The target was an EfeO-type cupredoxin-like domain-containing protein from Microvirga.

Target sequence: MLARGLQIGTRVVAMLGLTLAAASSADSPHRAVMKAADYAPKQVRVQVGDVVEWVNQDIVAHTATASDKSWDISVTPGRSGRITMQVPGTFGYFCRYHPNMKGEIVVER

Starting minibinder sequence: QTALEELIDMFISMANSVAANEDLVEEAAEQNAKTFKSEKTKKRFRKVFKKVAREGLSKKKARKLFHKELKDEMLEFLRAQGFI

This is the structural model for those sequences.
């Protein structure tokens, strides 16, 4: 059965192409600061593949939790957390400990 | 102690914000307990935080409780982080 040998070779080639495309997305980081139970800036504009970094400058823990719950990151005091934005759109987010602490990520193509 | 009172007020504000949701009370207590190093201090912090959230203590009473139970540990944290 010759079809089995061809299947193995095809898998190797596809893997290399995907890994190179992902590596090109490491552009400049976009920061949102967590301070005084708020995000600054309130809105961060990025492109698909960009990294958003939350830096917690408060002395208590915060989260950045997407309103649709598709992502959630907990950041302890003095630390940071990162998410790479893969899908274009406008994403509201909030802190689960401070429901009135709200922000927005706009992901452009 | 401006930084100490800021930290206490932030814990009280968070406790009040999550008070209506018991799962969030537990989670916020656990995540903020990570601020402290020793398991004994973490346990004491969770107890104080949850008491403030669950019993609806006045701000004055809540400040006294955090100060009485956690003052030295909070000052050590603030110093270690460079806030004081």
């Amino acid at each position: 059965m010759l079809a089995r040998g061809l299947q193995i070779g095809t898998r190797v080639v596809a893997m290399l192409g995907l890994t190179l495309a992902a590596a090109s997305s490491a552009d400049s980081p976009h920061r949102a600061v967590m301070k005084a139970a708020d995000y600054a800036p309130k809105q961060v504009r990025v492109q698909v593949g960009d990294v958003v970094e939350w830096v917690n400058q408060d002395i208590v823990a915060h989260t950045a939790t997407a309103s649709d719950k598709s992502w959630d990151i907990s950041v302890t005091p003095g630390r940071s957390g990162r998410i790479t934005m893969q899908v274009p759109g406008t994403f509201g987010y909030f802190c689960r400990y401070h429901p009135n602490m709200k922000g927005e990520i706009v992901v452009e193509r | 102690q401006t930084a100490l009172e800021e930290l206490i007020d932030m814990f009280i504000s968070m406790a009040n914000s999550v008070a209506a949701n018991e799962d969030l009370v537990e989670e916020a207590a656990e995540q903020n307990a990570k601020t402290f190093k020793s398991e004994k201090t973490k346990k004491r912090f969770r107890k104080v935080f949850k008491k403030v959230a669950r019993e609806g203590l006045s701000k004055k009473k809540a400040r006294k409780l955090f100060h009485k139970e956690l003052k030295d540990e909070m000052l050590e944290f603030l110093r270690a982080q460079g806030f004081i």

All structures and effects on binding described here were computed, not measured.

## Variant 1: Asn32Ile

Asn32, on the binder's second helix, hydrogen-bonded to the backbone of target Ala61. Following Asn32Ile, predicted affinity decreased relative to the starting design, which served as the baseline. No reliable bound structure was obtained. Isoleucine cannot form a side-chain hydrogen bond, which may explain the loss.

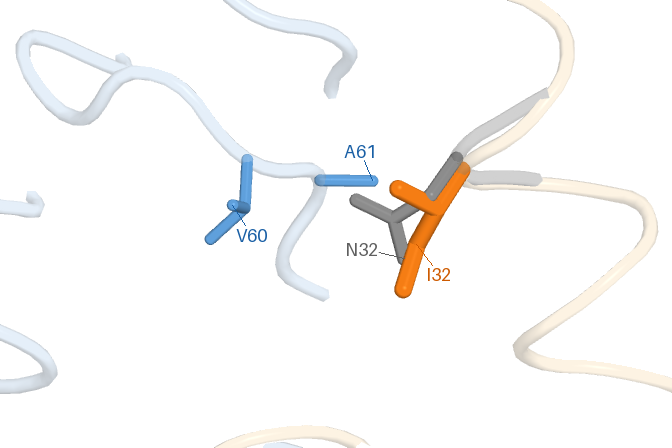
Asn32Ile laid onto the baseline structure near target Val60 and Ala61, with the old side chain gray, the new one orange and target residues blue. These views use one predicted model apiece and draw its polar contacts as dashes; the description keeps to bonds found in a majority of the models.

## Variant 2: Gln81Trp

Gln81, on binder helix 4, only grazed target Pro77 and Gly78. The Gln81Trp variant was predicted to bind about as tightly as the baseline and was not retained. Tryptophan rested against target Gly78, but this contact apparently added little.

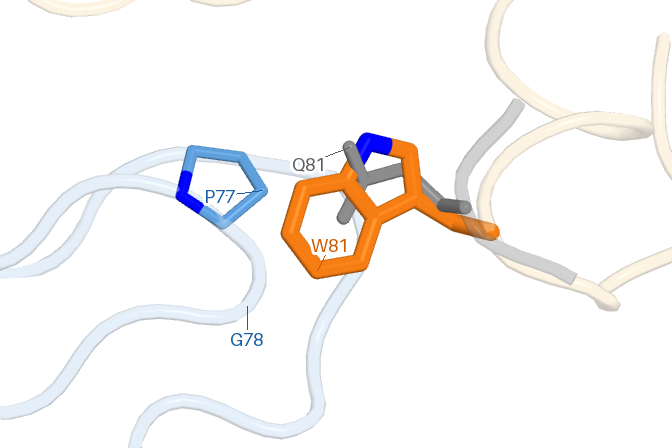
Gln81Trp beside target Pro77 and Gly78.

## Variant 3: Ser17Gly

Ser17, on binder helix 1, hydrogen-bonded to the backbone of target Tyr97. Ser17Gly was neutral for predicted binding, leaving the baseline unchanged. Glycine lost the bond and merely brushed target Pro99, suggesting that this hydrogen bond was dispensable.

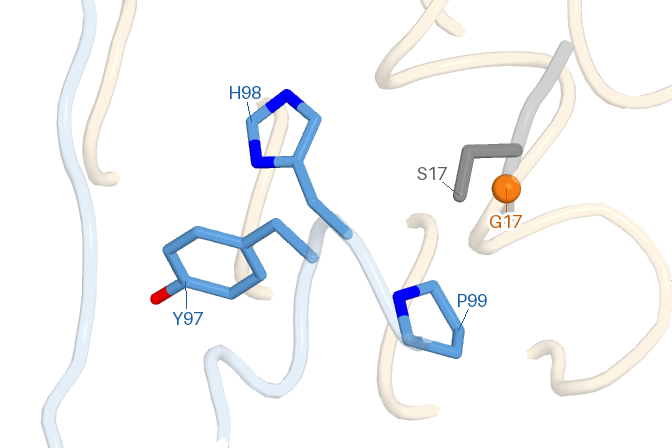
Ser17Gly with target Tyr97, His98 and Pro99.

## Variant 4: Phe77Tyr

Phe77, on binder helix 4, lay against target Pro77. Modelled binding of the Phe77Tyr variant paralleled that of the baseline, which was kept. Tyrosine made only glancing contact with target Ile59 and Pro77, while binder Lys34 gained contact with target Thr76. These changes may have offset each other.

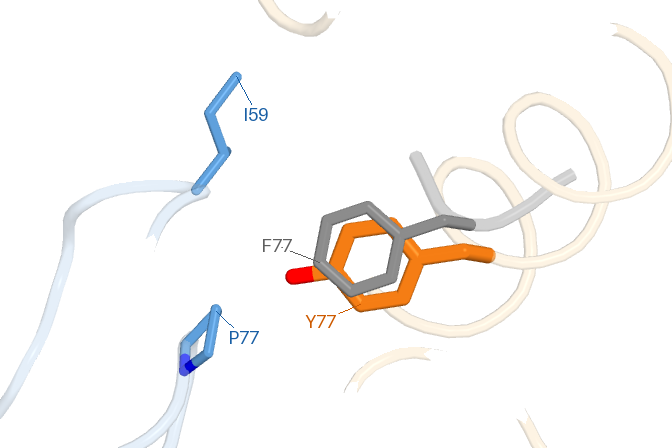
Phe77Tyr near target Ile59 and Pro77.

## Variant 5: Asn32Phe

Asn32Phe put an aromatic ring in place of the binder amide that bonded to the backbone of target Ala61. Computed affinity fell below the baseline, and the edit was dropped. As with isoleucine, the binder could not be placed with confidence. Both hydrophobic replacements thus pointed to a need for a polar partner at this stretch of target backbone.

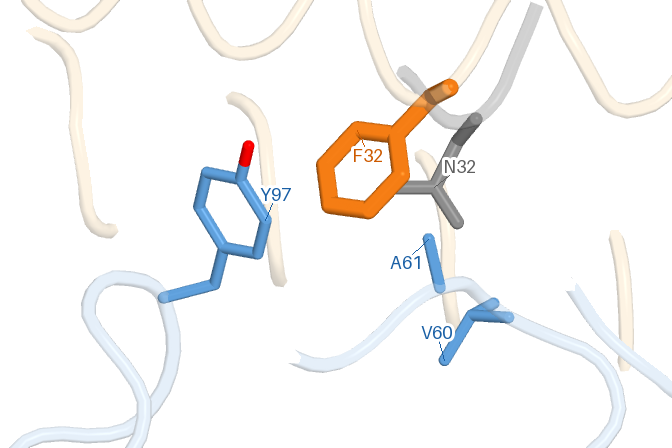
Asn32Phe with target Val60, Ala61 and Tyr97.

## Variant 6: Glu27Asp/Ala28Leu

On binder helix 2, Glu27 formed a salt bridge with target Arg96 and a hydrogen bond with target Tyr97, against which both it and Ala28 packed. The Glu27Asp/Ala28Leu variant was predicted to bind less tightly than the baseline and was set aside. Its bound arrangement was uncertain. Leucine may have crowded the tyrosine, but the effects of the two edits could not be separated.

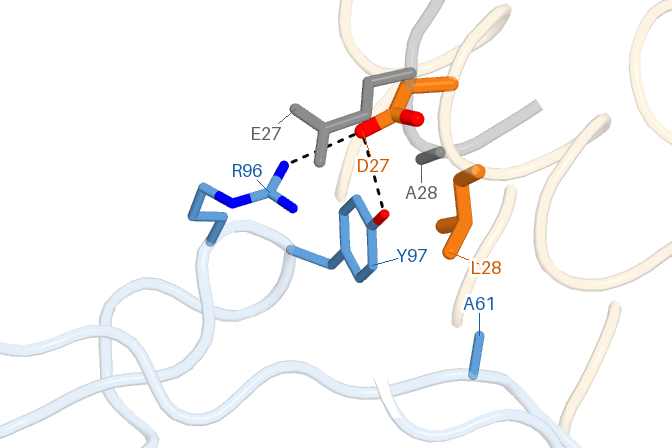
Glu27Asp/Ala28Leu near target Ala61, Arg96 and Tyr97.

## Variant 7: Gln81Tyr

Gln81Tyr replaced the binder glutamine that skimmed target Pro77 and Gly78. The edit was neutral for computed binding and was not carried forward. Tyrosine packed against both residues, and binder Lys34 again reached target Thr76. As with tryptophan, extra aromatic surface here seemed to offer little.

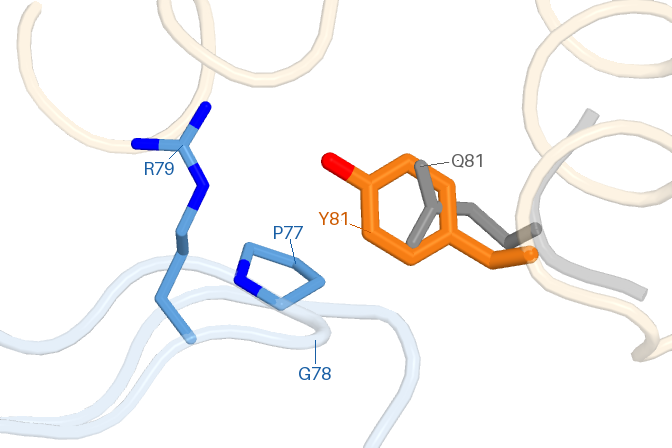
Gln81Tyr beside target Pro77, Gly78 and Arg79.

## Variant 8: Phe11Leu

Phe11, on binder helix 1, packed against target Val60. In predicted binding, the Phe11Leu variant far outperformed the baseline and took its place. Leucine kept the same partner, and its smaller, flexible side chain may have seated the helix better. Binder Lys34 also met target Thr76, but that contact had appeared in neutral variants and was unlikely to explain the gain alone.

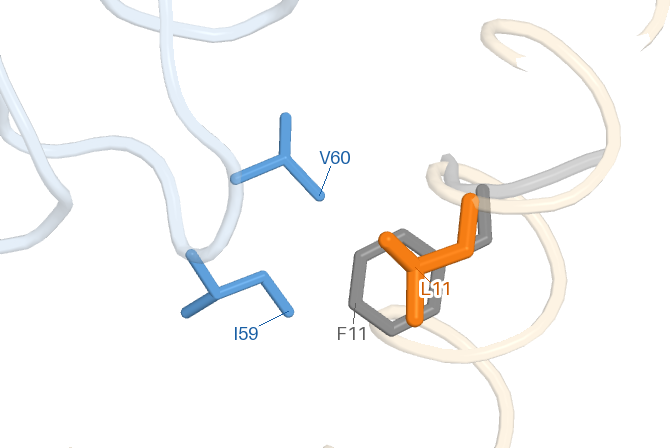
Phe11Leu with target Ile59 and Val60.

## Variant 9: Ala3Ile/Gln31Tyr

In the new baseline, Ala3 on binder helix 1 grazed target Ile59, and Gln31 on helix 2 lightly touched target Ala61, Ser74, Thr76 and Tyr97. Following Ala3Ile/Gln31Tyr, predicted affinity decreased sharply, and neither edit was kept. Isoleucine remained a marginal contact, whereas tyrosine pressed against target Ser74 and Thr76. The ring may have been too bulky for this polar strand surface, although it was not tested alone.

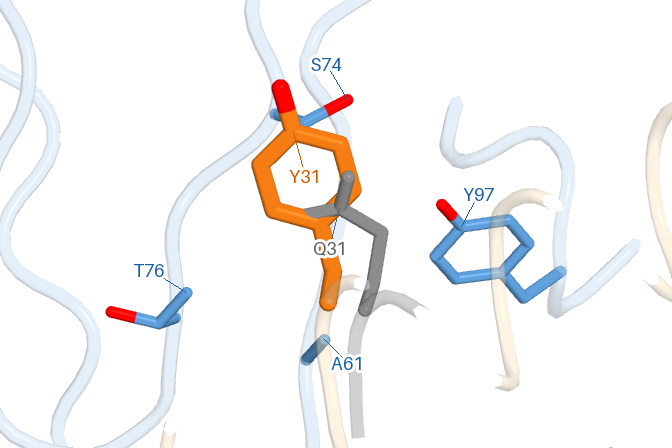
Gln31Tyr among target Ala61, Ser74, Thr76 and Tyr97.

## Variant 10: Leu11Ile/Phe77Val

Binder Leu11 and Phe77 rested on target Val60 and Pro77, respectively. The Leu11Ile/Phe77Val variant was modelled as binding less tightly than the baseline and was discarded. Isoleucine scarcely reached target Val60, and valine contacted target Ile59 instead of Pro77. Poorer packing by either β-branched side chain could have outweighed a new hydrogen bond between binder Glu27 and target Ser74.

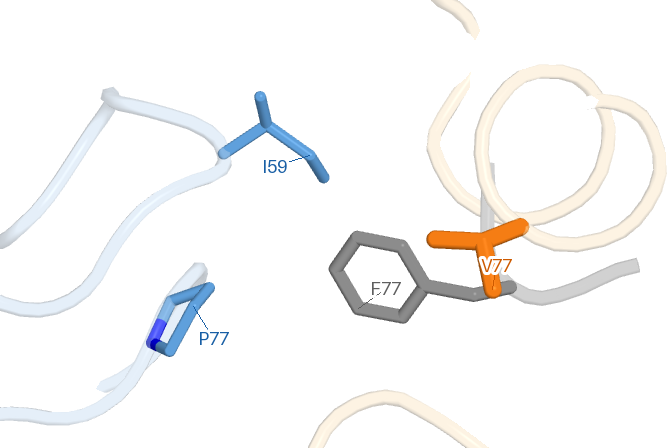
Phe77Val near target Ile59 and Pro77.

## Variant 11: Glu6Lys/Glu27Phe

Glu6, on binder helix 1, lay against target Ile59, while binder Glu27 engaged target Arg96 and Tyr97. Glu6Lys/Glu27Phe was favorable for predicted binding, and both edits entered the baseline. Lysine still contacted target Ile59, and phenylalanine packed against target Tyr97 without the former salt bridge or hydrogen bond. Binder Leu24 gained contact with target Tyr97, binder Gln31 hydrogen-bonded to target Ser74, and binder Met10 lost contact with target Asp58. Added nonpolar packing or a positive charge in the vicinity of that aspartate might have helped, but neither edit was isolated.

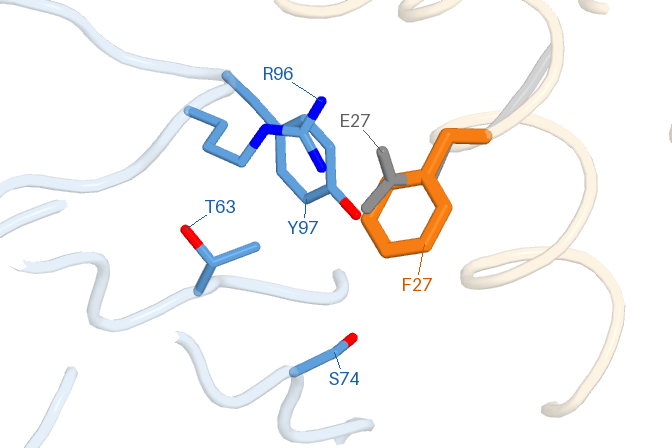
Glu27Phe with target Thr63, Ser74, Arg96 and Tyr97.

## Variant 12: Met10Leu/Ala28Ser

Met10, on binder helix 1, covered target Ile59 and Val60, and binder Ala28 sat against target Tyr97. In computed binding, the Met10Leu/Ala28Ser variant underperformed the baseline by a wide margin and was not retained. Both new residues kept the same partners, so the contacts did not explain the loss. Branching at position 10 or a poorly accommodated hydroxyl at position 28 were possible causes.

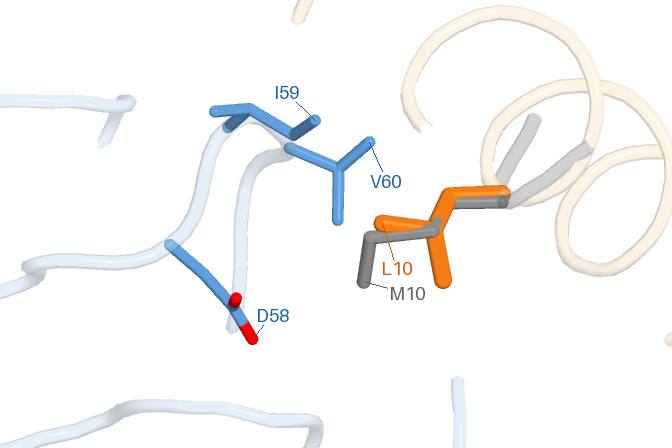
Met10Leu beside target Asp58, Ile59 and Val60.

## Variant 13: Phe27Asp/Thr35Asn

On binder helix 2, Phe27 contacted target Tyr97 and Thr35 contacted target Pro77. Predicted affinity increased following Phe27Asp/Thr35Asn, and this variant became the baseline. Aspartate restored the salt bridge to target Arg96 and the hydrogen bond to Tyr97 while packing against its ring, and asparagine stayed against target Pro77. The contacts that binder Leu24 and Gln31 had gained in variant 11 disappeared. The renewed polar pairing plausibly helped, although Thr35Asn may also have contributed.

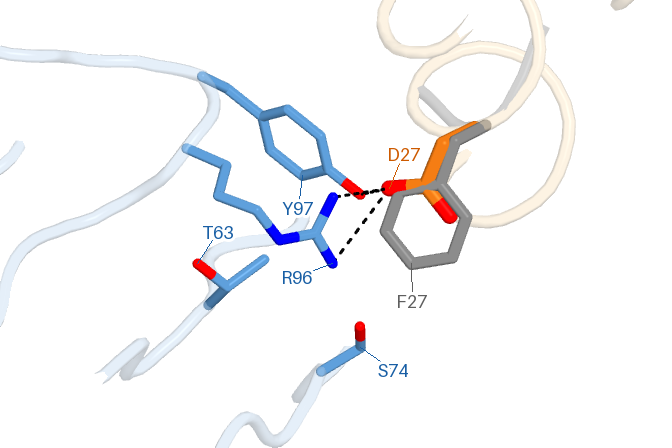
Phe27Asp with target Thr63, Ser74, Arg96 and Tyr97.

## Variant 14: Ala3Val

Binder Ala3 lay just within reach of target Ile59. The Ala3Val variant was expected to bind about as tightly as the baseline, which stayed in place. Valine's contact was equally faint, as isoleucine's had been, suggesting a position too peripheral to reward a larger side chain.

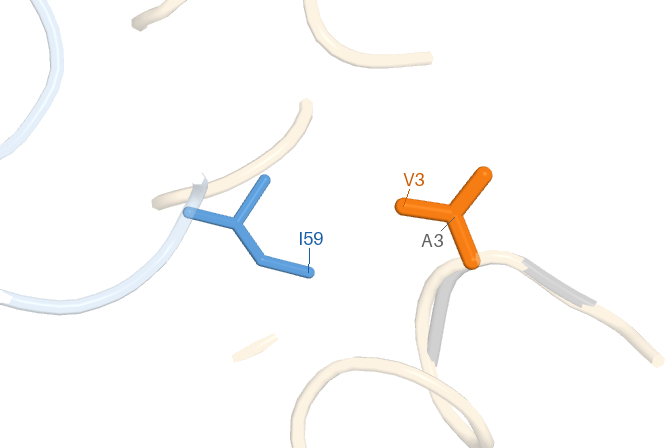
Ala3Val near target Ile59.

## Variant 15: Asp27Tyr

Asp27Tyr removed the binder carboxylate that paired with target Arg96 and Tyr97. The edit was strongly unfavorable for predicted binding and was dropped. Tyrosine packed against both residues but bonded to neither, while binder Leu24 and Gln31 regained their contacts with target Tyr97 and Ser74, respectively. The lost polar interactions probably mattered more. Phenylalanine's earlier success may therefore have depended on the accompanying Glu6Lys, or on its lack of a hydroxyl.

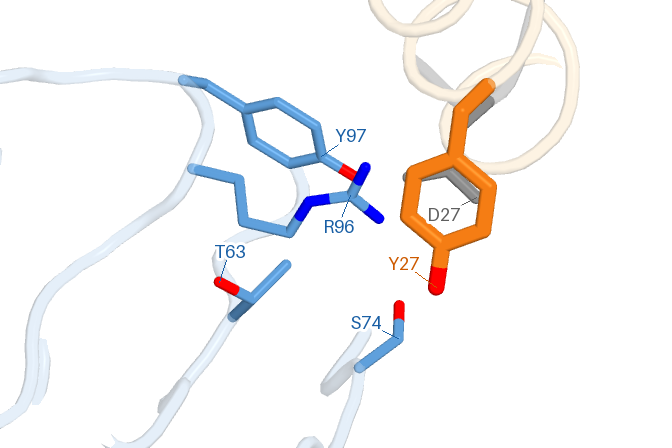
Asp27Tyr with target Thr63, Ser74, Arg96 and Tyr97.

## Variant 16: Leu7Met/Met14Gln

On binder helix 1, Leu7 touched target Ile59, and Met14 spanned target Val60 and Tyr97. The Leu7Met/Met14Gln variant underperformed the baseline in modelled binding and was set aside. The new methionine preserved the contact with target Ile59. Glutamine left target Val60, hydrogen-bonded to the backbone of target Ala61 and lay against target Tyr97 and His98. Reduced hydrophobic coverage was one possible cause, though either edit could have been responsible.

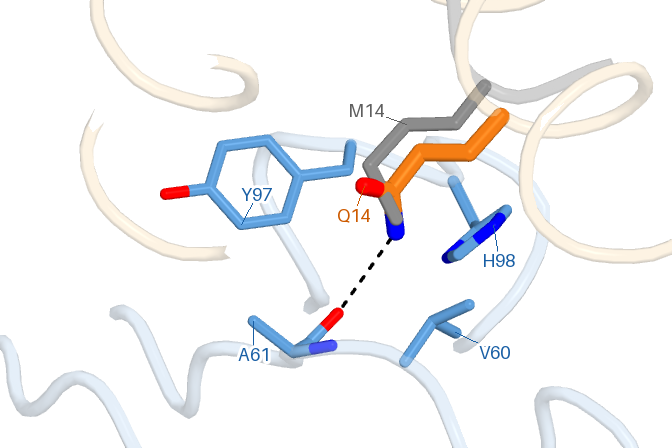
Met14Gln in the paired variant, with target Val60, Ala61, Tyr97 and His98.

## Variant 17: Met14Gln

Met14Gln alone replaced the binder methionine lying against target Val60 and Tyr97. Predicted affinity decreased, and the baseline was retained. Glutamine made the same contacts as in the preceding variant, and this edit was sufficient for a loss without Leu7Met. Its backbone hydrogen bond apparently did not repay the cost of placing an amide in a largely nonpolar site.

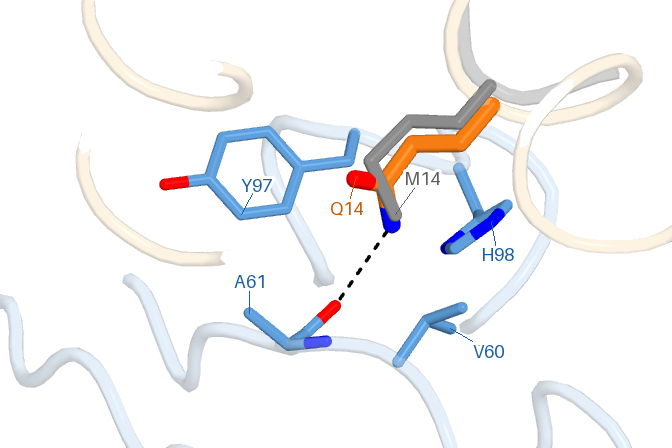
Met14Gln alone, with target Val60, Ala61, Tyr97 and His98.

## The final design and the target's preferences

Variant 13 ranked best overall and was predicted to bind far better than the starting design, from which it differed by Glu6Lys/Phe11Leu/Glu27Asp/Thr35Asn.

Final sequence: QTALEKLIDMLISMANSVAANEDLVEDAAEQNAKNFKSEKTKKRFRKVFKKVAREGLSKKKARKLFHKELKDEMLEFLRAQGFI

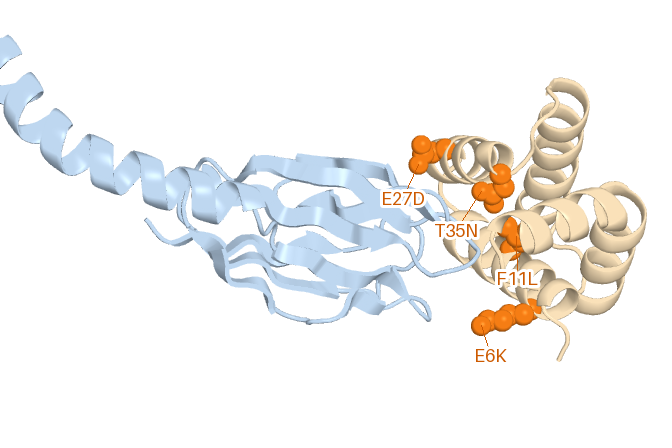
The final complex, with the target pale blue, the binder pale orange and side chains that differ from the start as orange spheres.

The predictions favored a well-fitted aliphatic surface against target Ile59 and Val60, supplied by binder Leu7, Met10, Leu11 and Met14 and flanked by Lys6 and Phe83. Single edits gave the clearest evidence, favoring leucine over phenylalanine at position 11 and methionine over glutamine at position 14.

On binder helix 2, they favored Asn32 as a partner for the backbone of target Ala61, and the short, acidic Asp27 facing target Arg96 and Tyr97. Hydrophobic residues at position 32 and tyrosine at position 27 were disfavored. Paired edits also argued, less conclusively, for keeping binder Met10, the small Ala28 and an aromatic residue at position 77, and for avoiding isoleucine at 11 and tyrosine at 31. Added bulk at the binder's peripheral positions 3 and 81 brought no predicted benefit.